Varying a nanobody against an HMA domain-containing protein

The target is an HMA domain-containing protein from Bacillaceae: MPHNTLFIKEAHGHDNIQKLESFLMNVPGIERVLVDTDDGEIKVEYDDDQIELQEITTNIESEGFHIEIK

The starting nanobody, numbered sequentially along its chain: QWQLVESGGGLVQAGGSLRLSCTASGFTFSKYRMGWYRQTAGNEREWVAWINVKGKITYADSVKGRFTISRDNAKNTVYLQMNSLKPEDTAVYYCAAYYYDEVAGKVYWYWGQGTPVTVSS

The two are predicted to dock like this:
């Protein structure tokens, strides 16, 4: 199962984490989302026959979240 | 002007079947991934099924083996065949169209108005 770790600036605080998780679980091809509340680390498991990493990051940014390069 | 129009919803007894249809216009249907979502009162919208442009299909675990998604590009239509319906399948069902524009780096989501499905016990 392919997965990638992303860092998202807004991924702190209960409300933002819940909003982000709910949004991602409705994007086609995403199978699991795990959020580390301490540093905004997000592990996204996805089906690479349905969606590519670049699509996932585009969806995240289109929703108003910001991905940090680490 | 794009449009997605769902039909086929209604009242059905548990164990019964319904077939939902969603007809698209105003965009190049064959380029869009198509799916079905559902929403119950007081809850967030829930993904049900997807079919991509090459015909690959994915289902939510709660509907696997009971629901079948298909598409007919000649008719600009996506279908959801719902069998062995349960009261917990009661929801408003929404058709969705999704396009990822690689050149522009943008995603596009189009939604229908929804078709209500009620499954009585």
């Amino acid at each position: 199962m392919p997965h990638n770790t992303l860092f998202i600036k807004e991924a702190h605080g209960h409300d933002n984490i819940q909003k982000l998780e709910s949004f991602l679980m409705n994007v086609p091809g995403i199978e699991r989302v795990l959020v580390d509340t301490d540093d905004g680390e997000i592990k996204v498991e996805y089906d690479d026959d349905q969606i590519e990493l670049q699509e996932i990051t585009t969806n995240i940014e289109s929703e108003g979240f910001h991905i940090e390069i680490k | 002007q794009w449009q997605l129009v769902e039909s086929g919803g209604g009242l059905v007894q548990a164990g019964g079947s319904l077939r939902l249809s969603c007809t698209a216009s105003g965009f190049t249907f064959s380029k869009y991934r198509m799916g079905w979502y559902r929403q119950t009162a007081g809850n967030e919208r829930e993904w049900v099924a997807w079919i991509n442009v090459k015909g690959k299909i994915t289902y939510a675990d709660s509907v696997k083996g009971r629901f079948t998604i298909s598409r007919d590009n000649a008719k600009n239509t996506v279908y959801l065949q719902m069998n062995s319906l349960k009261p917990e399948d009661t929801a408003v069902y929404y058709c969705a169209a999704y396009y990822y524009d690689e050149v522009a780096g943008k995603v596009y989501w189009y939604w229908g108005q929804g078709t209500p499905v009620t499954v009585s016990s």

Every structure and binding outcome described here comes from computation rather than experiment.

What happens when the binder takes R33->K/W109->L, in CDR1 and CDR3? Predicted binding is reduced, and the starting design stays. R33 forms a salt bridge with target E55 and a hydrogen bond to the target's Q50 backbone, while W109 rests on target P28 and hydrogen-bonds to N59. The variant cannot be placed reliably, and neither change can be blamed alone.

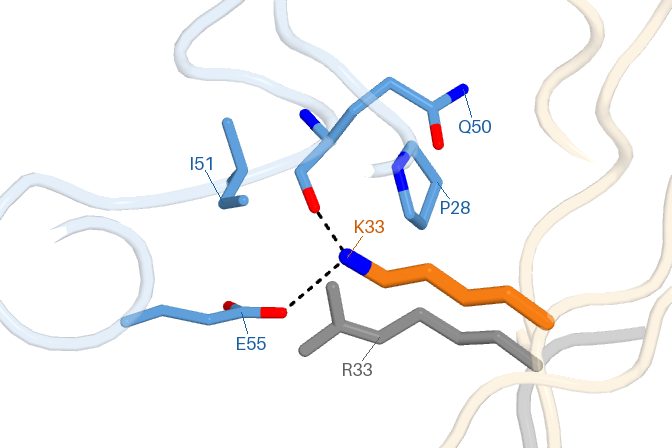
R33->K near target P28, Q50, I51 and E55, with the old side chain gray, the new one orange and target residues blue. Here and below, any dashes link polar atoms that lie close in one sampled model; the discussion ignores those that don't recur across predictions.

How does T58->H/E102->R, in CDR2 and CDR3, fare? It outperforms the start in silico, and both changes carry forward. Binder H58 keeps threonine's hydrogen bond to target Q50 and adds packing against it. Binder E102 sits near the similarly negative target E52, whereas R102 forms a salt bridge with it. Turning repulsion into attraction plausibly helps, though the added packing may contribute too.

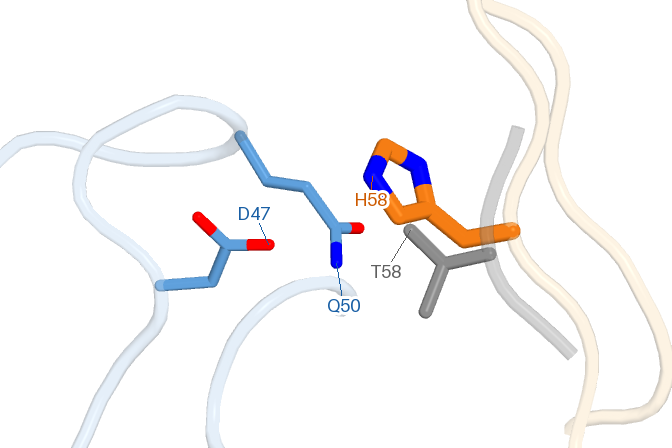
Binder T58->H beside target D47 and Q50.

What does Y100->R do in CDR3? It greatly reduces predicted binding and is dropped. The binder's tyrosine lies against target E55 and T58, on a helix, and the arginine variant has no dependable modelled position. Despite the nearby acid, this surface seems to suit a flat ring better than a flexible, charged chain.

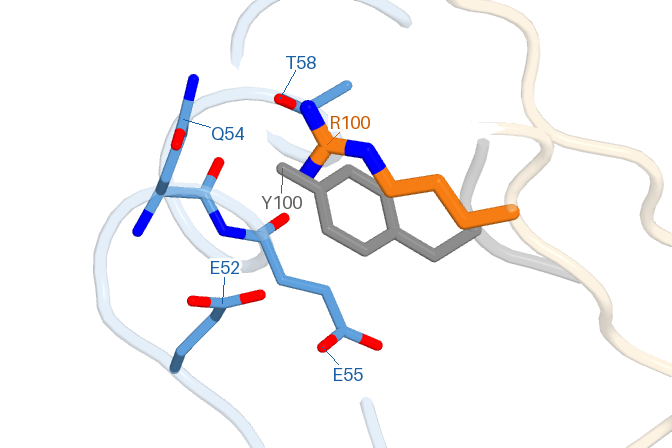
Y100->R laid onto the earlier design's pose, with target E52, Q54, E55 and T58.

And G105->Q, further along CDR3? Predicted binding is essentially unchanged, so glycine stays. G105 only grazes target T58, and glutamine merely brushes Q54 and T58, apparently adding little useful contact.

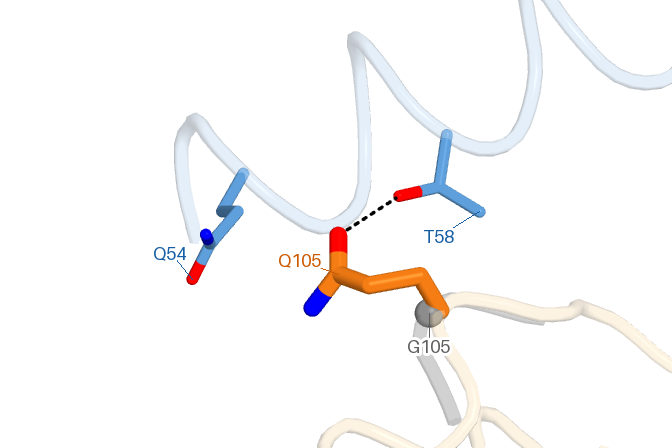
G105->Q beside target Q54 and T58.

What follows from H58->N/W109->M, in CDR2 and CDR3? The pair underperforms the best design so far by a wide margin in silico. It removes the histidine ring that meets target Q50 and the indole that spans target P28 and N59. Methionine is hydrophobic but cannot donate tryptophan's hydrogen bond. With no trustworthy model of this complex, either loss could be responsible.

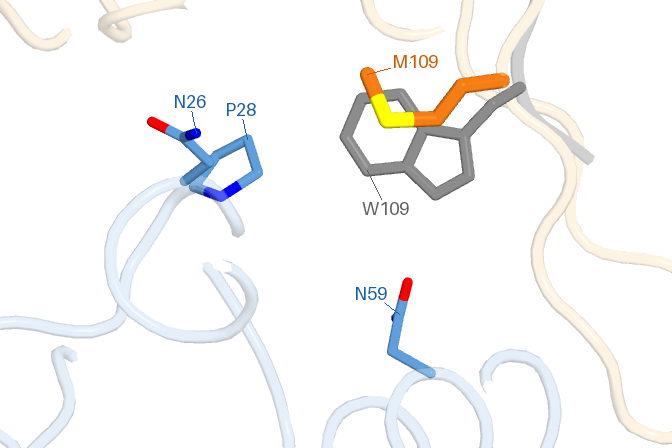
W109->M overlaid on the earlier design's pose, with target N26, P28 and N59.

How does G105->P compare? Predicted binding is improved, and proline is kept. Where glycine only skims target T58, proline sits against target Q54, and binder Y100 gains a hydrogen bond to that same residue. Proline also restricts the backbone, so it may steady CDR3 in a useful shape.

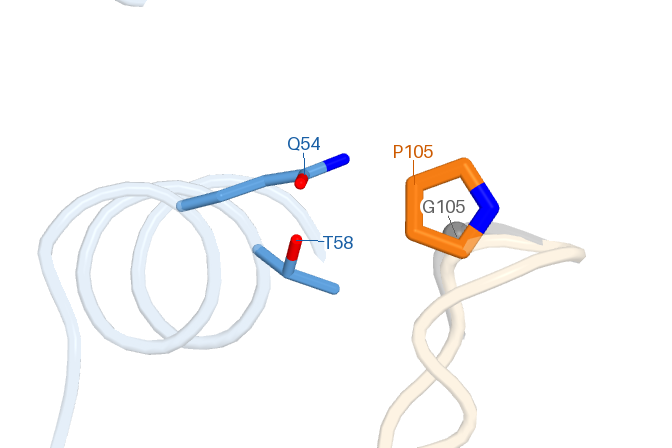
G105->P beside target Q54 and T58.

What if CDR3 takes Y98->R/V107->A? Predicted binding is sharply reduced, and neither change is kept. Binder Y98 lies against target P28 and E55 and hydrogen-bonds to E55 and N59, while binder V107 covers target T58 and N59. The variant finds no convincing placement. Losing the ring, shrinking the valine, or both could spoil the fit along the helix.

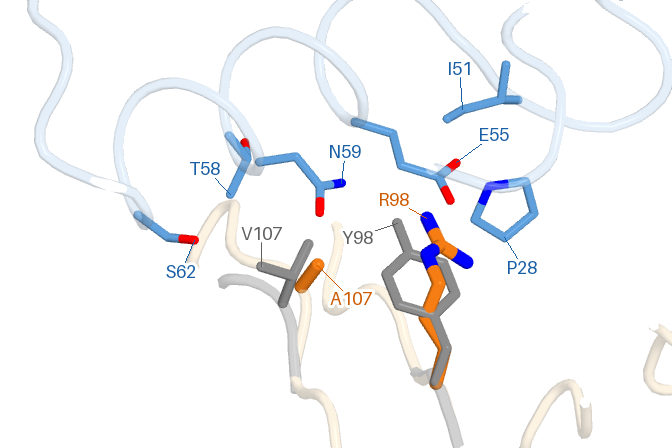
Y98->R/V107->A laid onto the earlier design's pose, with target P28, I51, E55, T58, N59 and S62.

Where does Y100->A/V107->T lead? This trial also underperforms heavily in silico. Alanine removes a ring that contacts target E52, E55 and T58 and hydrogen-bonds to Q54. Threonine keeps valine's branched shape but puts a hydroxyl where the binder meets target T58 and N59. Lost nonpolar contact is a reasonable guess, though there is no reliable structure to check.

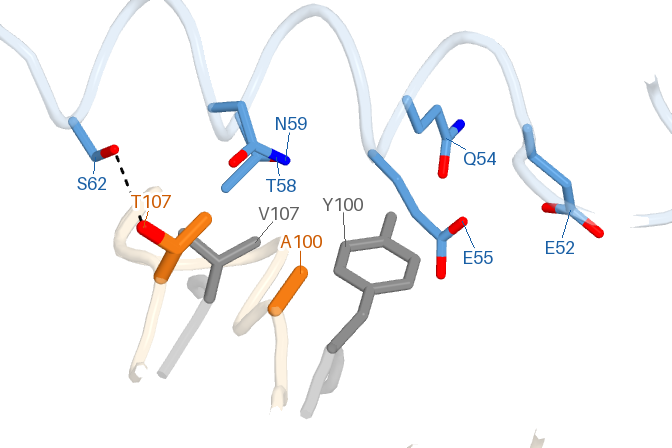
Y100->A/V107->T among target E52, Q54, E55, T58, N59 and S62.

What comes of R33->E/Y100->F, in CDR1 and CDR3? Predicted binding is improved, making this the best design so far. F100 gives up the hydrogen bond to target Q54 but lies against E52, Q54, E55 and T58. Binder E33 loses arginine's bonds to target Q50 and E55 and puts a like charge near E55, and binder W109 loses contact with target V27. These contacts do not readily explain the gain, and neither change can be credited alone.

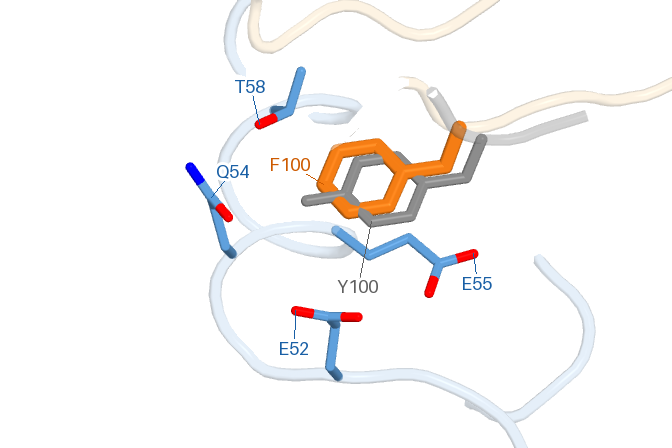
Y100->F with target E52, Q54, E55 and T58.

How about W50->L/R102->N, in CDR2 and CDR3? The variant strongly underperforms in silico and is set aside. Leucine still meets target P28, as tryptophan does, but N102 hardly reaches target E52 and Q54, and the salt bridge disappears. Binder H58 also stops packing against target Q50. Binder E33 and Y98 gain contact with P28, and E33 escapes the like charge of target E55, but this apparently cannot compensate.

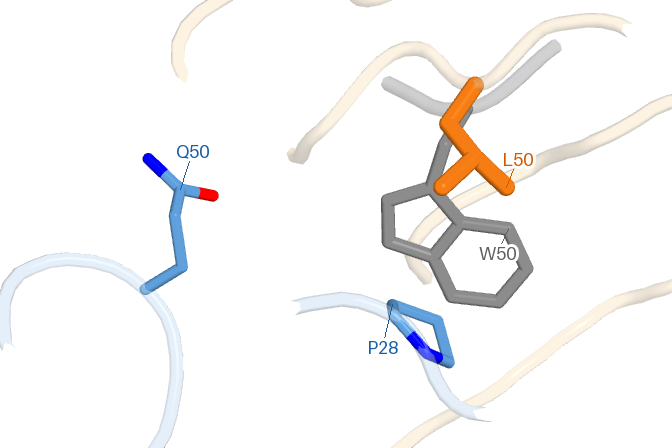
W50->L beside target P28 and Q50.

What is the effect of P105->Y/V107->Q in CDR3? Predicted binding is greatly reduced, so both are discarded. In the best design so far, P105 only brushes target Q54 and T58, while V107 sits against T58 and N59. The variant has no credible bound arrangement. A looser loop or a longer, polar residue at binder position 107 might explain this.

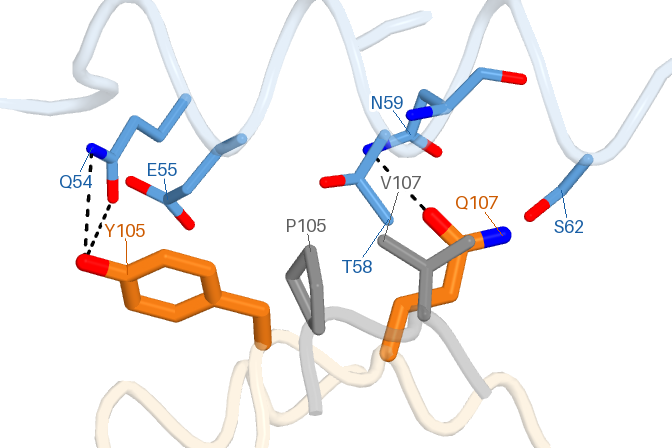
P105->Y/V107->Q with target Q54, E55, T58, N59 and S62.

How does the binder respond to F100->Y/W109->T? It falls far behind in silico and cannot be positioned with confidence. Tyrosine at binder position 100 is accommodated in earlier designs, so suspicion falls on threonine, probably too short to span target P28 and N59 as tryptophan does. This trial does not isolate that change, however.

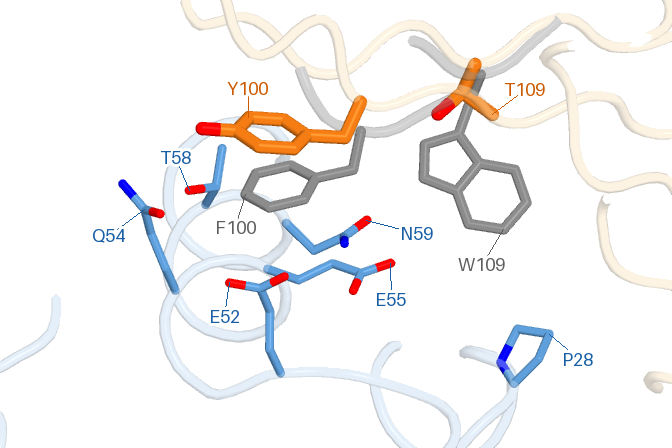
F100->Y/W109->T overlaid on the earlier design's pose, with target P28, E52, Q54, E55, T58 and N59.

What does W109->K do by itself? Predicted binding is reduced, and tryptophan stays. Lysine keeps the hydrogen bond to target N59 but loses the packing against P28. Binder W47 now meets P28, and binder E33 and N52 hydrogen-bond to target Q50, without making up the difference. The indole's broad face therefore seems to matter beyond its hydrogen bond.

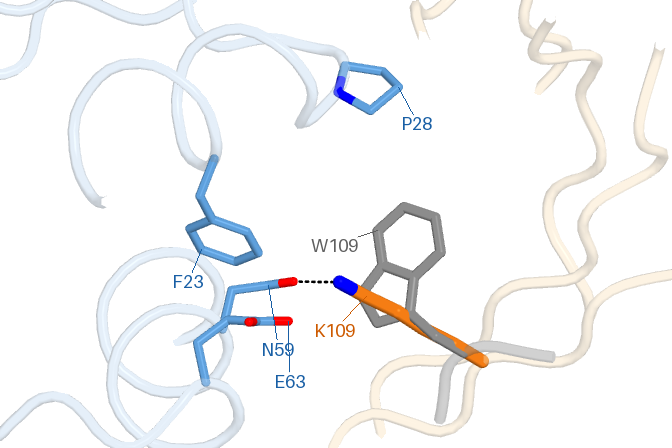
W109->K near target F23, P28, N59 and E63.

And R102->K/W109->F, both in CDR3? Together they underperform severely in silico. K102 preserves the salt bridge with target E52, although binder F100 loses contact there. F109 lies against target V27 instead of P28 and cannot hydrogen-bond to N59. Aromatic character alone may be insufficient at binder position 109, though the lysine could share the blame.

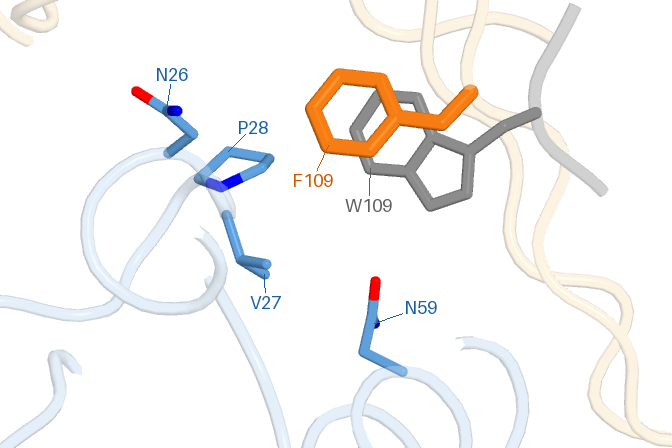
W109->F near target N26, V27, P28 and N59.

What does a larger ring bring, with F100->W? The result is reduced predicted binding, so phenylalanine remains. Tryptophan keeps contact with target Q54 and E55 but not E52 or T58, and binder H58 loses its hydrogen bond to target Q50. The bulkier ring appears to fit this patch less well.

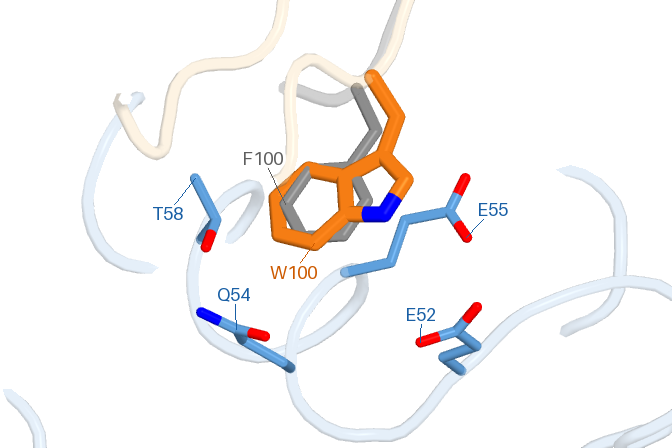
F100->W with target E52, Q54, E55 and T58.

How does W50->F/P105->Q, in CDR2 and CDR3, turn out? Predicted binding is much reduced. F50 still meets target P28, and Q105 both touches and hydrogen-bonds to target Q54, which proline only skims. Yet the binder shifts, losing the bond from its H58 to target Q50 and the contact of its F100 with target E52. The local gain seems outweighed by a poorer overall fit.

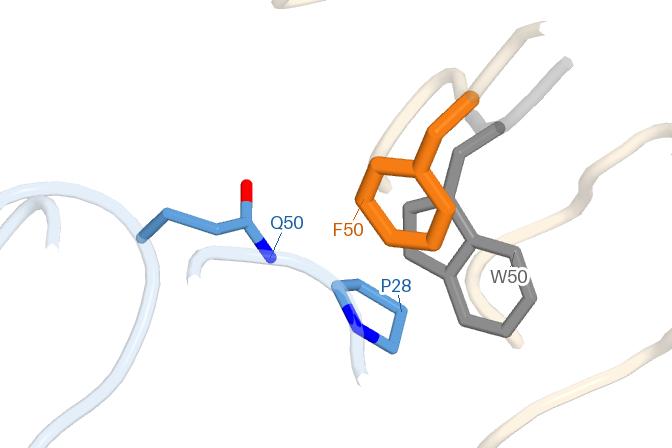
W50->F beside target P28 and Q50.

The best design overall carries R33->E/T58->H/Y100->F/E102->R/G105->P. It far outperforms the start in silico, and its interface is predicted with moderate confidence.

Its sequence is: QWQLVESGGGLVQAGGSLRLSCTASGFTFSKYEMGWYRQTAGNEREWVAWINVKGKIHYADSVKGRFTISRDNAKNTVYLQMNSLKPEDTAVYYCAAYYFDRVAPKVYWYWGQGTPVTVSS

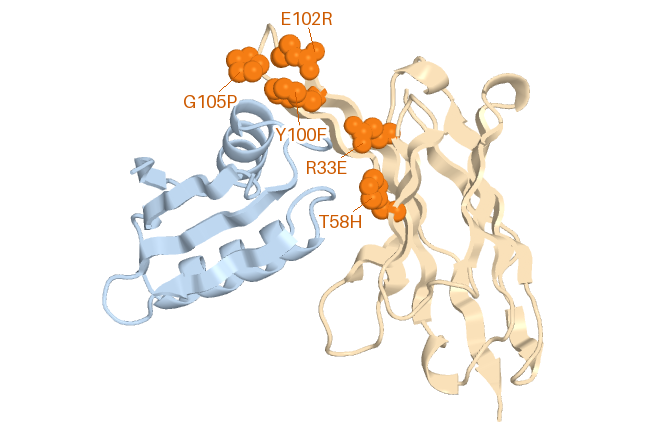
The whole final complex, with the target pale blue, the binder pale orange and side chains that differ from the start as orange spheres.

The predictions favor a binder whose CDR3 covers the target from E52 to N59. That means phenylalanine at binder position 100 rather than tryptophan or arginine, and a positive residue at 102, best seen with arginine, facing target E52. Tryptophan at binder position 109 links target P28 and N59, and proline at 105 may steady the loop. Binder Y98 and V107 also lie along the helix and look worth keeping, although they are only replaced in paired changes.

Outside CDR3, the favored design sets H58 against target Q50 and W50 against target P28, again on paired evidence. The binder's framework, never varied here, hydrogen-bonds to target N26 through Y37, R45 and W47, and to target S22 through E44. A salt bridge from binder position 33 appears dispensable. The predictions argue against shrinking the interface rings to small side chains or trading their packing for flexible, charged ones, even where a hydrogen bond survives.